# A nanobody against a bacterial ABM domain, mutation by mutation

The surface this nanobody covers on its target, a bacterial ABM domain-containing protein, is largely helical. Hydrophobic side chains lie among basic ones, beside a loop that carries acidic residues.

Target sequence: MLVITRFRVHDVEGFRDRAAAALEVFQARKGFLAADLERNLDDEELWVLVTRWRDVGSYRRALQGYESKLVVVPLLSEAFDEPSAYEDPALL

Starting nanobody: EVQLVESGGGVVQPGRSLRLSCAASGFTFSKYDDHWVRQAPGKGLEWIGNIDSDGSTDYNPSLKSLVTISRDDSTNTLYLQMNSLRAEDTAIYYCARIPSDSGDDDKYFRFYWGKGTLVTVSS

Modelled complex:
Amino acid sequence: MLVITRFRVHDVEGFRDRAAAALEVFQARKGFLAADLERNLDDEELWVLVTRWRDVGSYRRALQGYESKLVVVPLLSEAFDEPSAYEDPALL
Amino acid sequence: EVQLVESGGGVVQPGRSLRLSCAASGFTFSKYDDHWVRQAPGKGLEWIGNIDSDGSTDYNPSLKSLVTISRDDSTNTLYLQMNSLRAEDTAIYYCARIPSDSGDDDKYFRFYWGKGTLVTVSS
Repeated sequence: MLVITRFRVHDVEGFRDRAAAALEVFQARKGFLAADLERNLDDEELWVLVTRWRDVGSYRRALQGYESKLVVVPLLSEAFDEPSAYEDPALL
Repeated sequence: EVQLVESGGGVVQPGRSLRLSCAASGFTFSKYDDHWVRQAPGKGLEWIGNIDSDGSTDYNPSLKSLVTISRDDSTNTLYLQMNSLRAEDTAIYYCARIPSDSGDDDKYFRFYWGKGTLVTVSS
């Protein structure tokens, strides 16, 4: 299960700090597999956070609880308003 | 289609109270975990609290004594009551639906945000 979120980033240092804190919370969650935070090669203000999860339930649960509400949700609210969650079509 | 519309913002004096409303369409609040968040000028977004499908509330510990979240199922409306307002409570206030394990909406893994309502606490 794959989640792709894109950001317009103006304050790189501040964003990297908030992203690192959010990823620390995600990394501790059951069913977290991997994350990549990367910058677009053509647009230096365009960033992508890619996370991989065991299943959709693992991702949904990772958004719950105090730590996620205080740290992860504020980061994700900075993302573009677009569909972000992807699954293997064979599982659908 | 899911839509959230906040209202009740405005200019209020320090120490006063204010109640914000959020009207939902395209879903029923009582089936989901619904949130209030805010963004002060020049700052990141701050989580205020939520009310879940069984009516249980949870709050940001730093705001817990100042806010109350409630829901009117007959009008499908979410409320934020704020008391003893201070200048630092000046912000745009948003209601939100966050992806939940317990919801019955099988097609929405998105965050849904309202457009926000501005609260200015000023003398």

All structures and binding effects here are a prediction model's plausible guesses, not measurements. Numbering is sequential along each chain and follows no antibody scheme. Mutations are always in the binder.

At the start, the binder's framework residues Leu45, Trp47 and Trp113 rest against the helical surface running from target Tyr66 to Ser77. Its first two binding loops, CDR1 and CDR2, meet target Lys69, while CDR3 spans helical and loop residues. Each mutant is compared with the baseline, the best design so far.

## Ser56Thr/Pro99Val/Arg110His

Ser56 in CDR2 has no steady contact. In CDR3, Pro99 lies against target Leu63 and makes a backbone hydrogen bond to Gln64, while Arg110 forms a salt bridge with target Asp81 and touches Pro83. This mutant is a weaker predicted hit than the baseline. It cannot be placed confidently on the target, so its contacts are unknown, though losing proline's rigidity may unsettle CDR3.

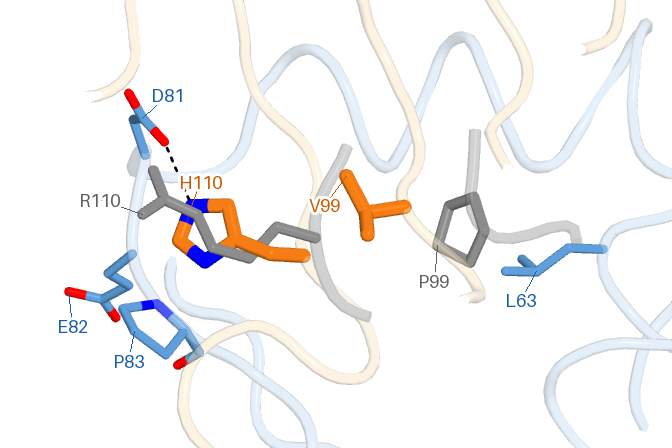
Arg110His and Pro99Val, with old side chains gray, new ones orange, and target Leu63, Asp81, Glu82 and Pro83 blue. Throughout, dashed lines are the polar contacts of just the one model drawn; the description keeps to bonds found in a majority of the models.

## Asp33Thr/Pro99Val/Arg110His

The same CDR3 mutations now accompany one at Asp33, a CDR1 residue that grazes target Gln64. Relative to the baseline, predicted binding deteriorates sharply. Again no reliable pose emerges. The larger drop suggests that, in this combination, Asp33Thr is less well tolerated than Ser56Thr.

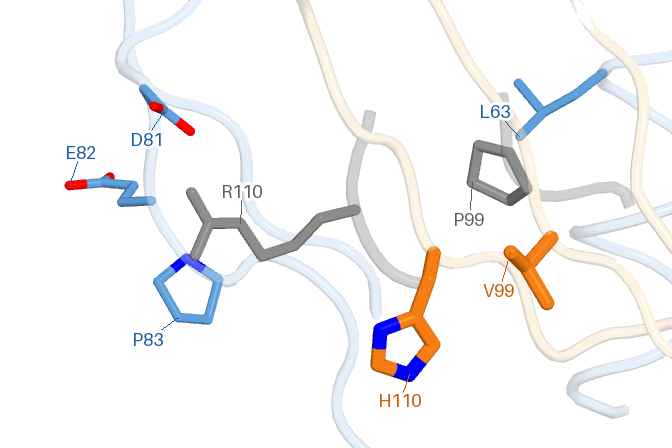
Arg110His and Pro99Val, overlaid on the earlier design's pose, with target Leu63, Asp81, Glu82 and Pro83.

## Asn50Thr/Asp58Trp/Arg110Met

In CDR2, Asn50 hydrogen-bonds to target Lys69, and Asp58 both touches and hydrogen-bonds to target Tyr66. Arg110 pairs with target Asp81. With these mutations, binding would probably be compromised. The complex is too uncertain to inspect, but a shorter threonine and a bulky tryptophan could plausibly disrupt CDR2's polar contacts.

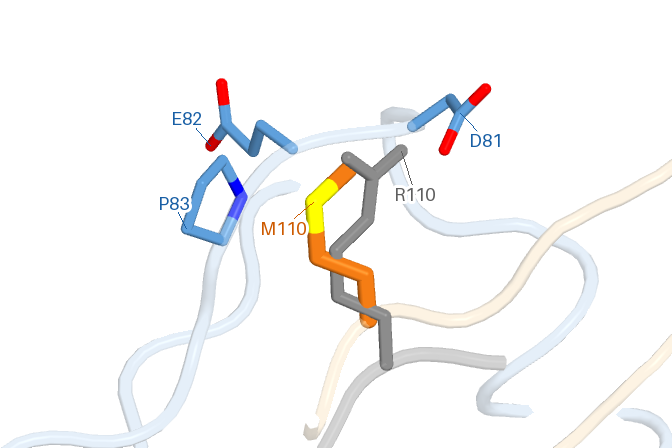
Arg110Met with target Asp81, Glu82 and Pro83.

## Ser100Asn/Phe109Tyr/Arg110Glu

Within CDR3, Ser100 brushes target Arg60 and Gln64, Phe109 sits against target Val56, Arg60 and Ala85, and Arg110 holds its salt bridge. The mutant is predicted to bind about as well as the baseline, which stays in place.

Asn100 makes a backbone hydrogen bond to target Arg60, and Tyr109 loses target Ala85. Glu110 trades the salt bridge for hydrogen bonds to target Ser84 and the backbone of Ala85. Gains may offset losses, and the salt bridge appears dispensable.

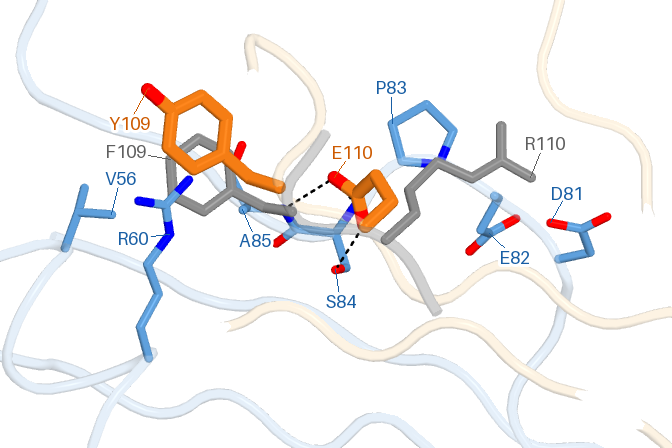
Arg110Glu and Phe109Tyr with target Val56, Arg60, Asp81, Glu82, Pro83, Ser84 and Ala85.

## Pro99Arg/Ser100Met/Phe109Leu

Pro99 contacts target Leu63 and Gln64, Ser100 skims target Arg60, and Phe109 covers the patch around target Val56. Together, these mutations weaken the predicted interaction. No dependable pose shows why, although a long, charged arginine seems a poor match for the target's leucine.

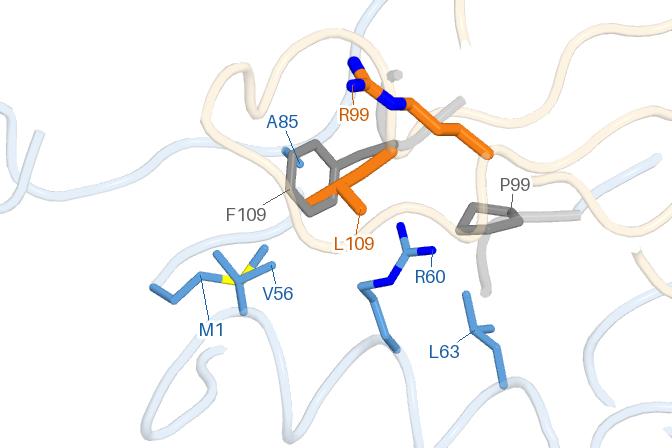
Phe109Leu and Pro99Arg with target Met1, Val56, Arg60, Leu63 and Ala85.

## Ile98His/Pro99Asp

These CDR3 neighbours make hydrophobic contacts, Ile98 with target Val73 and Pro99 with target Leu63. The expected effect of replacing them is weaker binding. The binder's placement is unresolved, but burying polar groups against nonpolar ones would cost them their contact with water for little return.

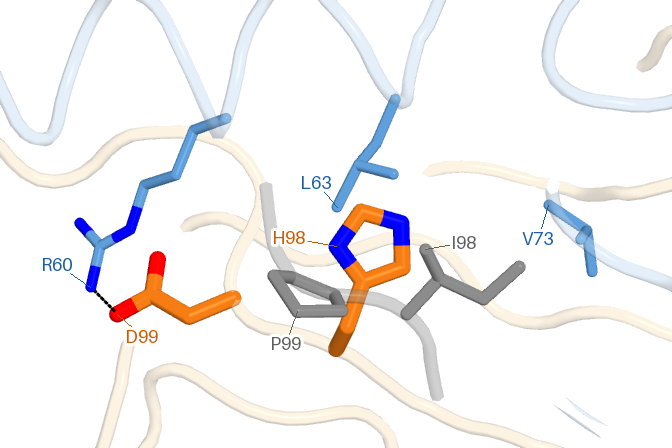
Pro99Asp and Ile98His with target Arg60, Leu63 and Val73.

## Gly103Asp/Phe109Leu/Arg110Leu

Gly103 in CDR3 has no stable partner, Phe109 touches target Val56, Arg60 and Ala85, and Arg110 meets target Asp81 and Pro83. This mutant is a stronger predicted hit and becomes the baseline.

Asp103 forms a salt bridge with target Arg61. Leu109 keeps the phenylalanine's partners and adds target Tyr59, while Leu110 retains only target Pro83. Binder Lys31 and Ser100 also gain backbone hydrogen bonds to target Arg60. Charge pairing and a closer hydrophobic fit may both help, but their contributions cannot be separated.

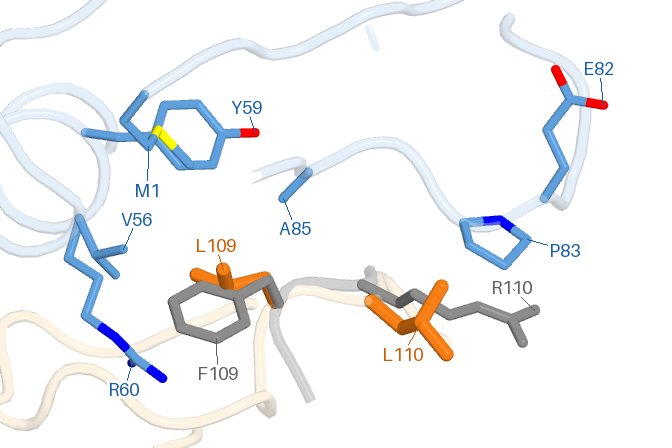
Phe109Leu and Arg110Leu with target Met1, Val56, Tyr59, Arg60, Glu82, Pro83 and Ala85.

## Asp58Tyr/Pro99Trp/Phe111Tyr

In this baseline, Asp58 contacts target Tyr66 and forms a salt bridge with Lys69. Pro99 and its CDR3 companion Phe111 share target Leu63, and Phe111 also reaches target Leu76. Predicted binding deteriorates greatly with these mutations. Without a trustworthy pose, a lost charge pair, crowding by tryptophan and a buried hydroxyl all remain possible causes.

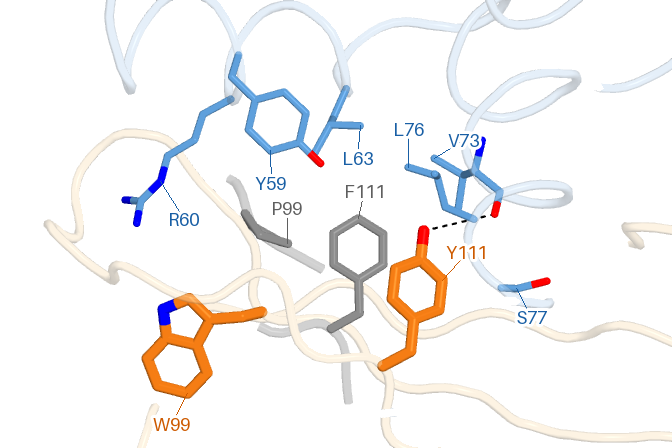
Phe111Tyr and Pro99Trp with target Tyr59, Arg60, Leu63, Val73, Leu76 and Ser77.

## Ser102Asp/Tyr108Gly/Leu110Gln

In CDR3, Ser102 just reaches target Arg60, Tyr108 makes a backbone hydrogen bond to it, and Leu110 leans on target Pro83. With these mutations, binding is expected to improve, and all three enter the baseline.

Asp102 makes a backbone hydrogen bond to target Arg60, which Gly108 only grazes. Gln110 hydrogen-bonds to target Asp81 and lies against Glu82 and Pro83. An acid near the target's arginines and an amide beside its acidic loop both make chemical sense, though neither is tested alone.

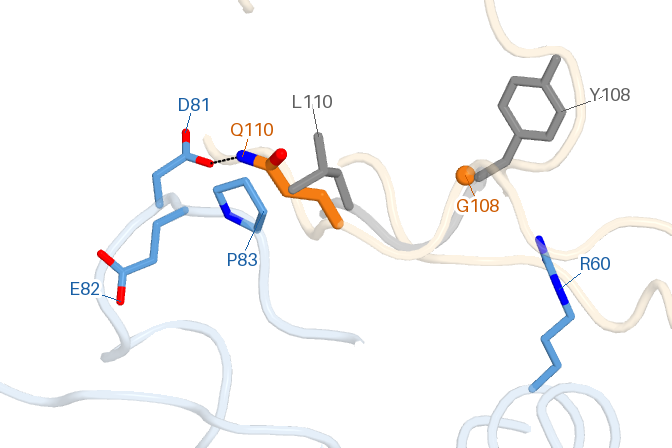
Leu110Gln and Tyr108Gly with target Arg60, Asp81, Glu82 and Pro83.

## Ser100Ala/Asp101Ala

Ser100 has a backbone hydrogen bond to target Arg60, and neighbouring Asp101 touches target Arg61 and Gln64. The double mutant is predicted to bind more tightly and becomes the baseline.

Ala100 preserves the backbone bond, while Ala101 keeps only target Gln64. These contacts do not explain the gain. Perhaps small nonpolar side chains are easier to bury here, or favor the loop's bound shape.

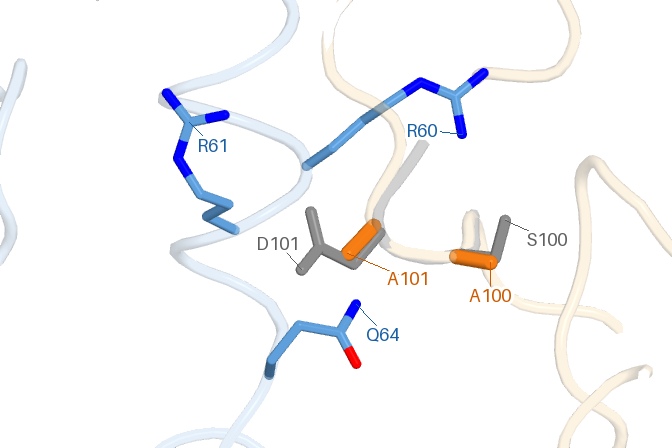
Asp101Ala and Ser100Ala with target Arg60, Arg61 and Gln64.

## Tyr32Phe/Asp106Pro/Phe111Ile

Tyr32 in CDR1 makes no lasting contact. In CDR3, Asp106 sits near the like-charged target Glu87, and Phe111 bridges target Leu63 and Leu76. This combination weakens the modelled interaction.

Phe32 remains unengaged and Pro106 brushes target Val56. Ile111 keeps target Leu76 but loses Leu63, which binder Ile98 now touches, and Leu109 loses target Tyr59. The smaller isoleucine may fill this hydrophobic region less well, though the new proline could also be responsible.

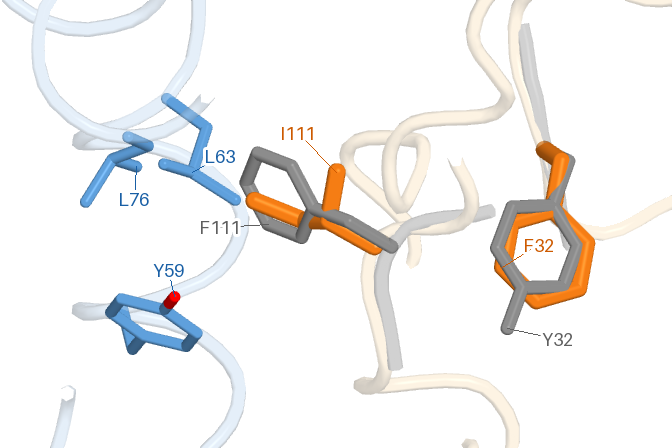
Phe111Ile and Tyr32Phe with target Tyr59, Leu63 and Leu76.

## Asp33Ser/Asp106Pro

Asp33 lightly touches target Gln64, and Asp106 lies close to target Glu87. The predicted effect of replacing both is that binding gets weaker.

Ser33 has no steady partner, Pro106 skims target Val56, and binder Lys31 and Gly108 lose the backbone hydrogen bonds they make to target Arg60 in the baseline. Any relief from charge repulsion may be outweighed by altered loop shapes.

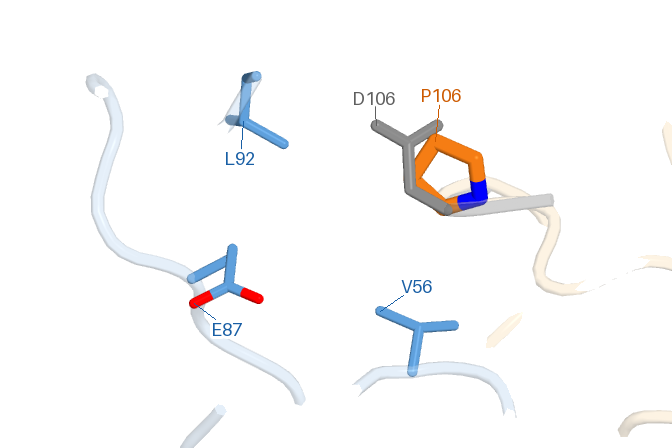
Asp106Pro with target Val56, Glu87 and Leu92.

## Pro99Val/Ala101Ser/Asp102Gln

Pro99 engages target Leu63 and Gln64, Ala101 touches that same glutamine, and Asp102 now rests against target Arg60. This mutant is a far weaker predicted hit than the baseline. Its pose is uncertain, as with the earlier Pro99 replacements, which casts suspicion on that mutation without clearing the others.

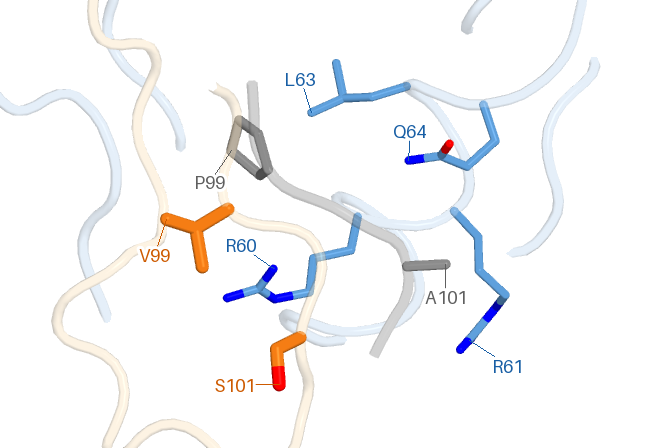
Ala101Ser and Pro99Val, overlaid on the earlier design's pose, with target Arg60, Arg61, Leu63 and Gln64.

## Asp102Asn/Leu109Ile

Asp102 lies against target Arg60, while Leu109 nestles among target Val56, Tyr59, Arg60 and Ala85. Relative to the baseline, computed binding deteriorates steeply.

Asn102 has no stable contact and Ile109 misses target Tyr59, although binder Leu45 picks up target Glu78 and Pro99 picks up target Arg60. Both mutations look conservative, yet one removes a charge beside an arginine and the other moves a side-chain branch. Either could account for the loss.

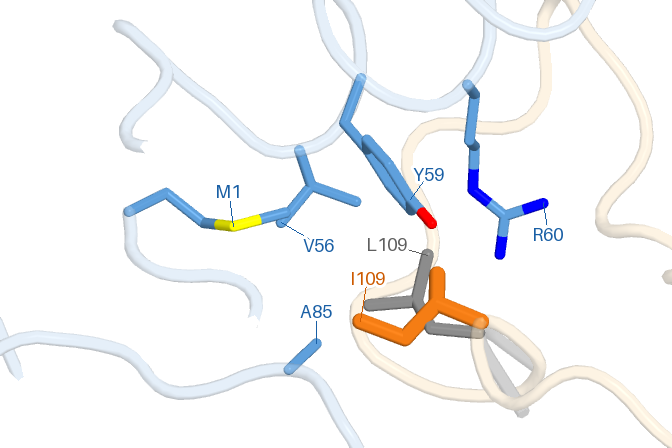
Leu109Ile with target Met1, Val56, Tyr59, Arg60 and Ala85.

## Asp33Ser/Ser53Thr/Asp106Pro

Asp33 grazes target Gln64, Ser53 in CDR2 has no regular partner, and Asp106 neighbours target Glu87. With all three replaced, binding is expected to be compromised.

None of the new residues holds a steady contact. Binder Asn50 gains packing against target Lys69, but Lys31 and Gly108 again lose their backbone bonds to target Arg60. The repetition points to the Asp33Ser/Asp106Pro pair as the likely cause.

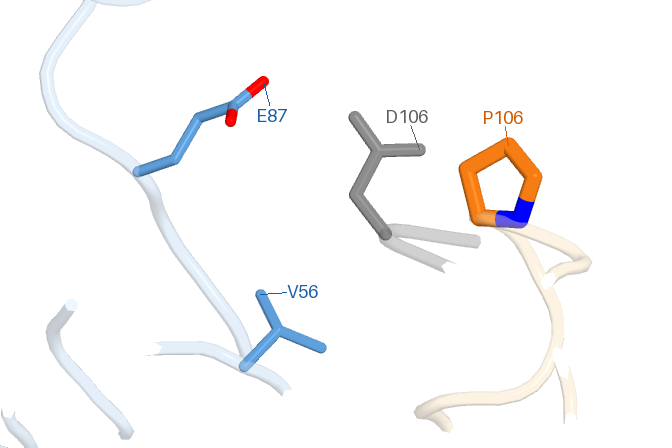
Asp106Pro with target Val56 and Glu87.

## Asp58Tyr/Pro99Glu/Ala100Glu

Asp58 engages target Tyr66 and Lys69, Pro99 meets target Leu63 and Gln64, and Ala100 has a backbone bond to target Arg60. This mutant is predicted to bind much more loosely than the baseline. No convincing pose is available, but losing a salt bridge and putting charge beside the target's leucine are plausible penalties.

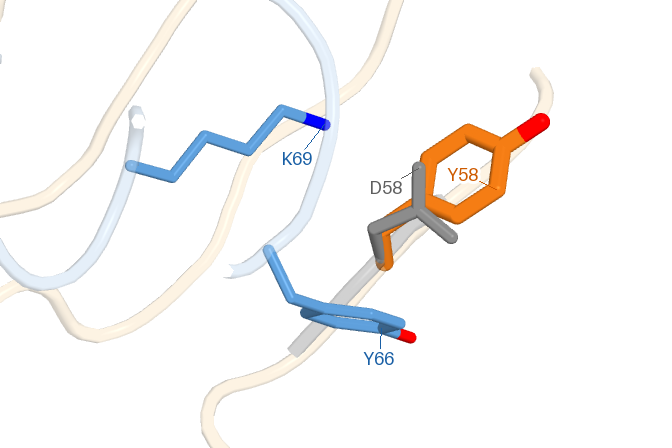
Asp58Tyr, overlaid on the earlier design's pose, with target Tyr66 and Lys69.

## The resulting design and what the target wants

The best design combines Ser100Ala/Asp101Ala/Ser102Asp/Gly103Asp/Tyr108Gly/Phe109Leu/Arg110Gln, all in CDR3. Its predicted binding is far better than the starting nanobody's, and its interface is modelled with confidence.

Final sequence: EVQLVESGGGVVQPGRSLRLSCAASGFTFSKYDDHWVRQAPGKGLEWIGNIDSDGSTDYNPSLKSLVTISRDDSTNTLYLQMNSLRAEDTAIYYCARIPAADDDDDKGLQFYWGKGTLVTVSS

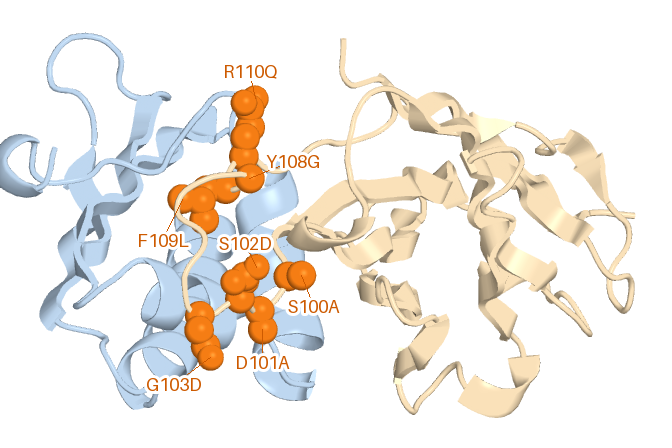
The whole final complex, with the target pale blue, the binder pale orange and side chains that differ from the start as orange spheres.

The predictions favor a hydrophobic centre, with binder Ile98, Pro99 and Phe111 covering target Leu63, Val73 and Leu76, and Leu109 reaching target Tyr59. Beside it, polar Asn50 and acidic Asp58 meet target Lys69, supported by framework contacts that remain untested.

Around target Arg60, Arg61 and Gln64, they favor small residues at binder positions 100 and 101, aspartates at 102 and 103, and a loop shape that preserves the backbone hydrogen bonds. Binder position 110 is more permissive, with glutamine a reasonable match for the target's acidic loop.

The predictions disfavor combinations that replace binder Pro99 or Phe111, put an aromatic residue at 58 or proline at 106, or pair Asp102Asn with Leu109Ile. Because these mutations always come in groups, each preference is an inference, and the most consistently supported is to keep Pro99.